# A minibinder on the strand edge of a heptose phosphatase

The binder in this study covers a surface near the C-terminus of D,D-heptose 1,7-bisphosphate phosphatase from an unclassified alphaproteobacterium. An exposed β-strand edge runs through the site, with a proline-rich loop on one side and a helix ending in acidic residues on the other. Every structure and binding effect described here is inferred by computation, and none has been observed.

Target sequence: MKLVLLDRDGVINVDRPDSVKSRDEFTLLPDVIPAIKLLNEASIPIAIVTNQAVVGRGELTRDGLEDIHDYFKDILKKKGAFIDKIYACTSTDSKNFHRKPNPGLLLDALDHFQVKPHEAILIGDALRDLEAASAIKCPRILVRTGKGNKTLEKGLPPAVLPITICNNLYEAVSHLLDEETC

Starting binder: QKLADVWVLDMNSPAFKELRKKYPDNFAPVVPGASLLGLNVKSIDGDYANVYLADGKVVKVPAKALRRLR

Modelled complex:
Amino acid sequence: MKLVLLDRDGVINVDRPDSVKSRDEFTLLPDVIPAIKLLNEASIPIAIVTNQAVVGRGELTRDGLEDIHDYFKDILKKKGAFIDKIYACTSTDSKNFHRKPNPGLLLDALDHFQVKPHEAILIGDALRDLEAASAIKCPRILVRTGKGNKTLEKGLPPAVLPITICNNLYEAVSHLLDEETC
Amino acid sequence: QKLADVWVLDMNSPAFKELRKKYPDNFAPVVPGASLLGLNVKSIDGDYANVYLADGKVVKVPAKALRRLR
């Protein structure tokens, strides 16, 4: 595994129905820092790929989004953890190639890290995450945090299958790292 | 695109272990007790289900090893 692609809301931070609009509303899920540390220790790069339509709706500025992400990076740094890059789509337009379920954010990350789709894995909580990964034949894990249980309850189109299903990010990362014991 | 109930196979089950042994290039290693595999089921034929692997290969899995996740 050469790259891990993470959704933000519902995987990294507590998902909010009205979107995260400030650092005060950005709360890490309990297992996230340990999970990121496992990936850091394994020398596996981490790219976040996130739809942030809250910006396109005018409910958060681009500077406000950057402040939230600076806060997140600061929390990680204080705990001896890091992520490598954040890719955000701020558009409300479903035709925007970078807005999931379109794969543009994933492709940008793969290109930057020089990784093939089958050498990466996407971890997400929503159907649009699975669809974006499936569109480029990237392996995918659904976590039950955030929207994950609701996503499973609604059912899935056959096109996104197969998937691995994990309870949370730490479980997903622990599963992936067993592949490195060659 | 139509949504369907998700069929799952426990990745710690004997059925998954045999499937992975037979098709090692189609599956990642597994940590016991943690993960489910959500499968695209083509059909169920008596004691066996026909399922699609990620590469489109159709393989048999014991039907009793699958459950619908709801």

Initially, the binder's second strand pairs with the target's, L36 with I165 and G38 with I163, while the binder's N-terminal loop lies along target residues K154 to P157. Each step makes one or more substitutions in the template, the best design so far. Below, residues numbered up to 70 are the binder's and higher ones the target's, unless stated otherwise.

## Loops around the rim

Step 1 makes A34M at a loop alanine that only grazes the target's I165 and E171. The variant underperforms in silico. Methionine brushes N167, E171 and H175, and binder S35 gains a hydrogen bond to H175, but M11 loses H175 and A28 loses E179. The long side chain may shift its surroundings without finding a good seat.

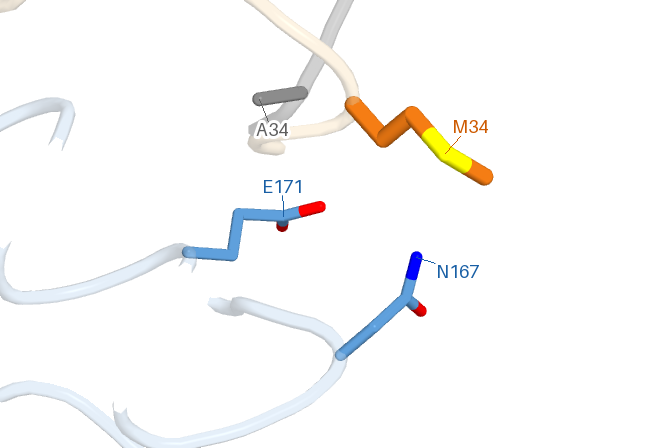
A34M beside target N167 and E171, with the old side chain gray, the new one orange and target residues blue. In every panel, a dashed line is a polar contact in that particular model; only those that persist from model to model count as bonds in the text.

Step 2, L69V, shortens a leucine near the binder's C-terminus that rests on L152. By the score the valine is superior, and this design becomes the template. V69 touches both L152 and E153. Elsewhere A4 gains P158, V6 gains L152 and L39 gains P162, although L3, M11 and L36 each give up some packing. A compact hydrophobic group probably lets the binder settle more snugly against this helix.

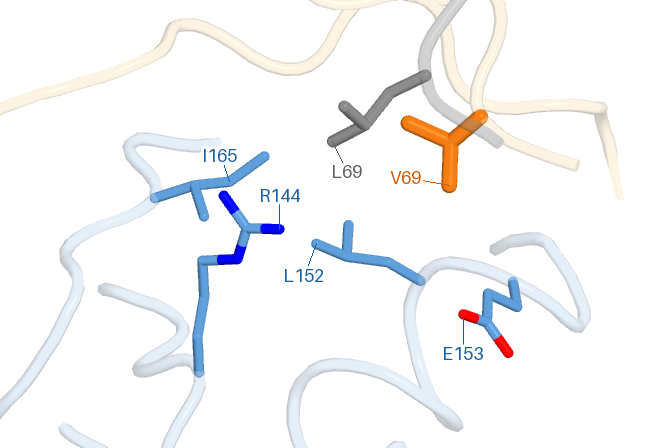
L69V with target R144, L152, E153 and I165.

In step 3, P29R replaces a loop proline that barely reaches E179 and C182. The score is essentially unchanged, and proline stays. Arginine lies against E179 without forming a salt bridge, so its charge seems to go unused.

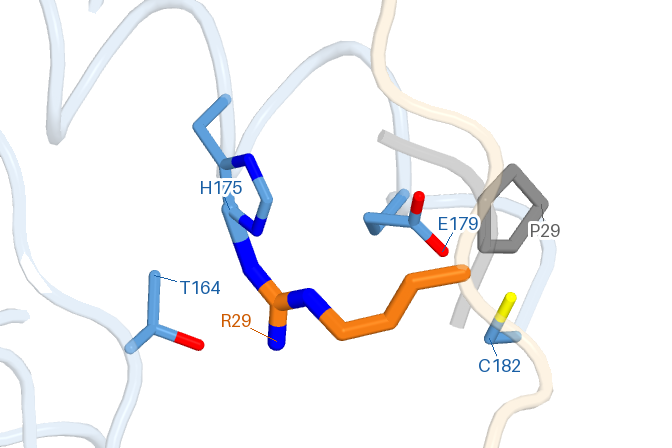
P29R with target T164, H175, E179 and C182.

Step 4 tries A34V, where the alanine skims I165, N167 and E171. The result is inferior by the score. Valine packs against E171, and A54 takes the place of L39 as a partner for P162. As with methionine, extra hydrophobic bulk appears ill suited to this rather polar spot.

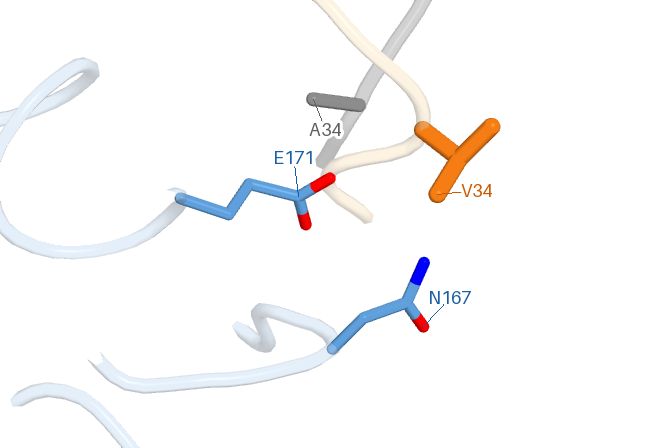
A34V with target N167 and E171.

Step 5 introduces A28H at a loop alanine resting on E179. This design underperforms the template in silico. Histidine finds no lasting partner on the target. L3, L36 and N40 gain packing, while L39 loses P162 and V69 loses E153. The ring may disturb the pose indirectly, but the contacts leave the cause unclear.

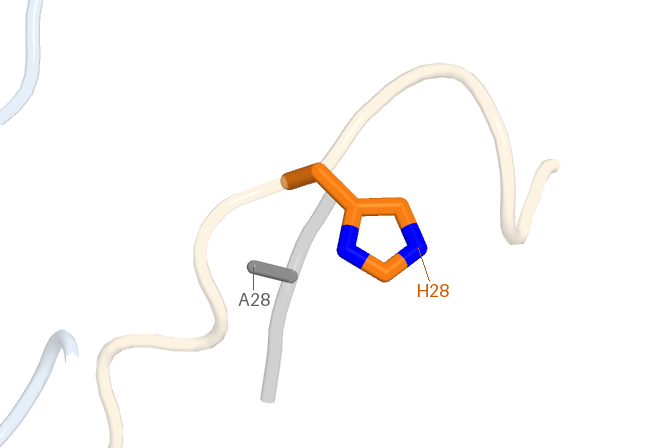
A28H, with the old binder laid onto the new pose and no target residue near enough to draw.

## The backbone pairings and their flanks

Step 6 is A4V, in the N-terminal loop, where alanine forms a backbone hydrogen bond with L156 and touches P158. The variant outperforms in silico and is adopted as the template. Valine keeps the same partners. Its branched side chain plausibly covers the nonpolar proline ring more fully and restrains the backbone that makes the bond.

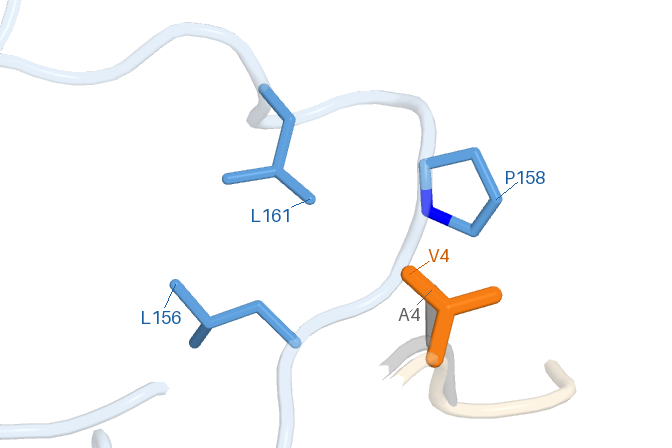
A4V with target L156, P158 and L161.

Step 7 puts a charge in the pairing strand with L36E, at a leucine that bonds to I165 through its backbone. The two designs score about level, so leucine is retained. Glutamate preserves the pairing and adds a salt bridge to R144, while V31 loses a contact with D178. An exposed ion pair may barely repay the cost of shedding water.

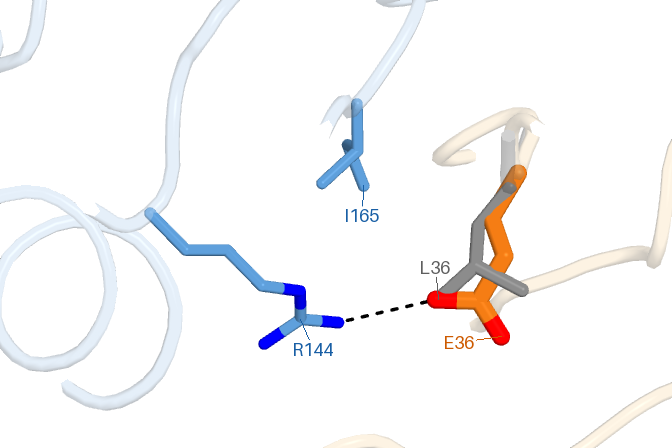
L36E with target R144 and I165.

Step 8 tests A28K, at an alanine that has no stable target contact in the present template. Little changes in silico, and the substitution is set aside. Lysine also fails to engage the target. Binder R20 gains a salt bridge to E179 and V31 loses D178, changes that may offset each other.

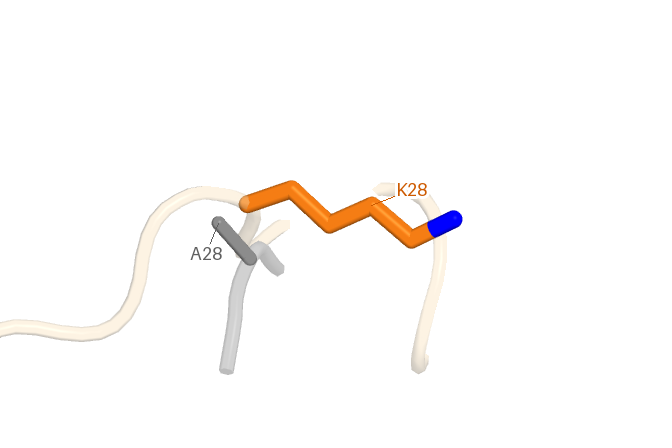
A28K, with no target residue close enough to show.

In step 9, L37F enlarges a strand leucine that lies on P162. The score rates the variant inferior. Phenylalanine reaches I163 as well as P162, R20 pairs with E179, and P29 meets the target's M1 and P139, but L39 comes off P162. The ring probably crowds out its neighbor, so the added contacts need not mean a better fit.

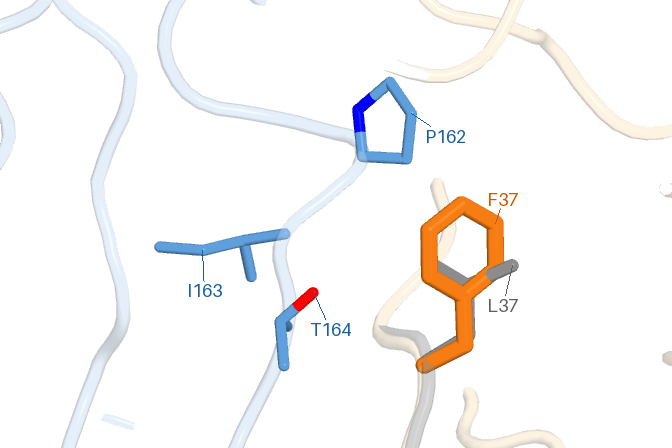
L37F with target P162, I163 and T164.

## The patch from L152 to P162

Step 10 combines L3Y, V4A, L36E and V69L. In the template, L3 covers G155, L156 and P157, V4 bonds to L156 and touches P158, L36 pairs with I165, and V69 rests on L152 and E153. The combination underperforms by a wide margin in silico. Y3 extends to L127 and K154, and E36 bridges to R144, but A4 loses P158 and L69 loses E153. L39 and V31 also lose their packing. Undoing both favorable valines is a likely contributor, though the effect of tyrosine cannot be separated from it.

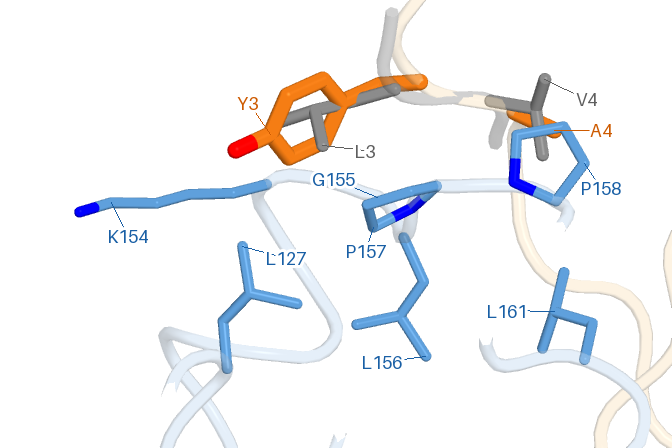
L3Y and V4A with target L127, K154, G155, L156, P157, P158 and L161.

Step 11 makes A54S in a loop that lightly touches L161 and P162. The score hardly moves, and alanine is kept. Serine makes the same glancing contacts, while A34 gains H175 and V31 loses D178. With no hydrogen bond to the target, the hydroxyl seems to add little.

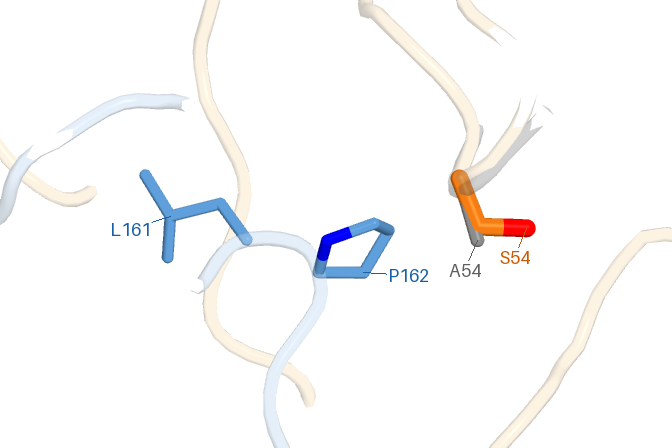
A54S with target L161 and P162.

Step 12 brings together L3V, V4W, V6I and N40V. The original L3, V4 and V6 jointly cover L152 and the run from G155 to P158, and N40 lies against L161. This variant is far inferior by the score. No reliable bound pose emerges, so there are no new contacts to read. Tryptophan may be too large where valine fits, but any of the substitutions could be responsible.

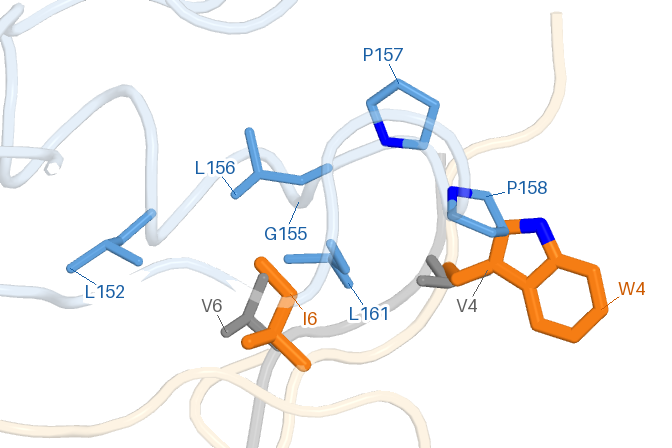
V6I and V4W with target L152, G155, L156, P157, P158 and L161.

Step 13, Y52W, changes a tyrosine in the binder's fourth strand that just reaches P162. In silico it is roughly a tie, and the template stands. Tryptophan's contact with P162 is equally faint, suggesting that the position is too peripheral for a larger ring to help.

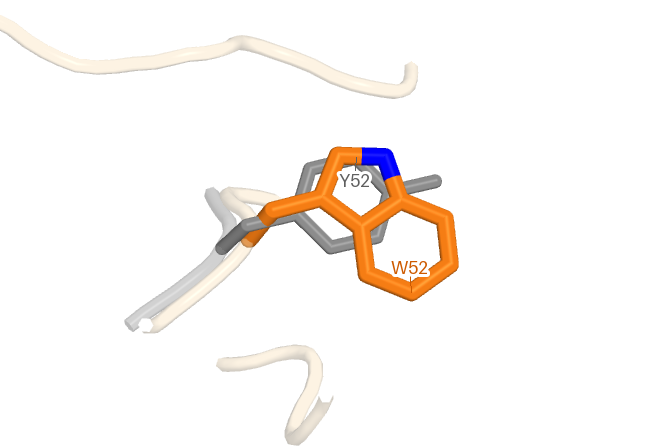
Y52W, with no target residue within drawing range.

## The strand edge and the C-terminal helix

Step 14 joins M11F, G33S, A34L and L36I. Beforehand, M11 grazes T164, G33 grazes H175, A34 skims N167 and E171, and L36 pairs with I165. The design heavily underperforms in silico. F11 packs on C182, I36 adds packing to its bond with I165, and S33 and L34 make only light contacts around H175. A54 gains P162, but both L37 and L39 lose it. That loss and the bulk at position 34 echo earlier setbacks, although no single substitution can be blamed.

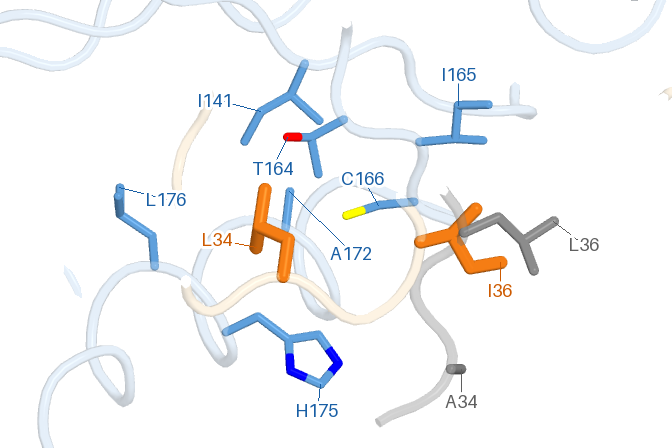
L36I and A34L with target I141, T164, I165, C166, A172, H175 and L176.

Step 15 applies M11L, N26A, P29R and L36E. M11 barely meets T164, N26 and P29 have no persistent target partners, and L36 pairs with I165. By the score this design is superior, and it replaces the template. R29 hydrogen-bonds to the backbone of H118, and E36 bridges to R144 while keeping the strand pairing. L11 brushes T164 and H175, and A26 has no steady contact. P29R and L36E were each neutral alone, so the gain may reflect cooperation or the other two substitutions, and belongs to the set.

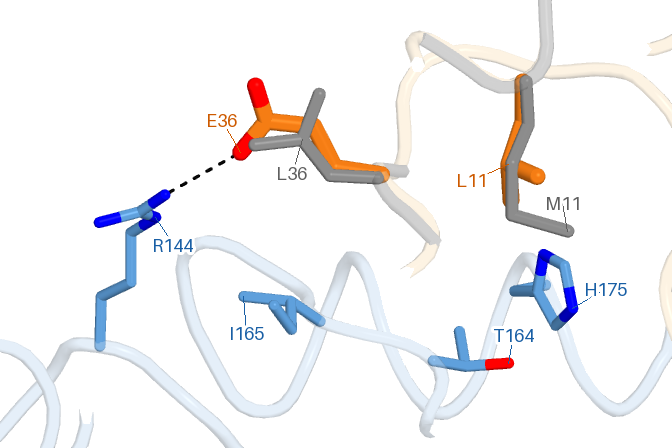
L36E and M11L with target R144, T164, I165 and H175.

## What the target asks of a binder

The best design carries A4V, M11L, N26A, P29R, L36E and L69V. It far outperforms the starting binder in silico, and its interface is predicted with confidence.

Final binder: QKLVDVWVLDLNSPAFKELRKKYPDAFARVVPGASELGLNVKSIDGDYANVYLADGKVVKVPAKALRRVR

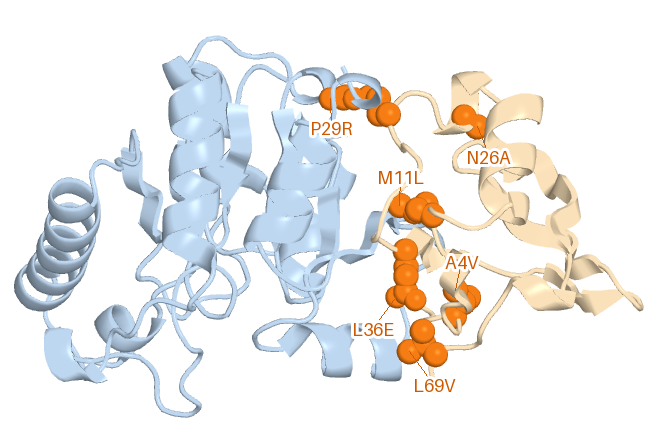
The whole final complex, with the target pale blue, the binder pale orange and side chains that differ from the start as orange spheres.

The predictions favor a binder anchored by backbone hydrogen bonds, from positions 36 and 38 to target I165 and I163 and from position 4 to L156. Around these they favor modest aliphatic side chains. L3, V4 and V6 cover the G155 to P158 stretch, V69 sits on L152 and E153, and L37 and L39 share P162. The valines at 4 and 69 have the clearest support, since each improves the score alone.

At the rim, glutamate at 36 facing R144 and arginine at 29 reaching H118 are favored only as part of a combination. Binder R67 remains close to R144, a possible repulsion that is untested. Positions 52 and 54 tolerate the conservative changes tried. The predictions argue against enlarging A34, placing histidine at 28 or phenylalanine at 37, and remodeling the N-terminal loop wholesale.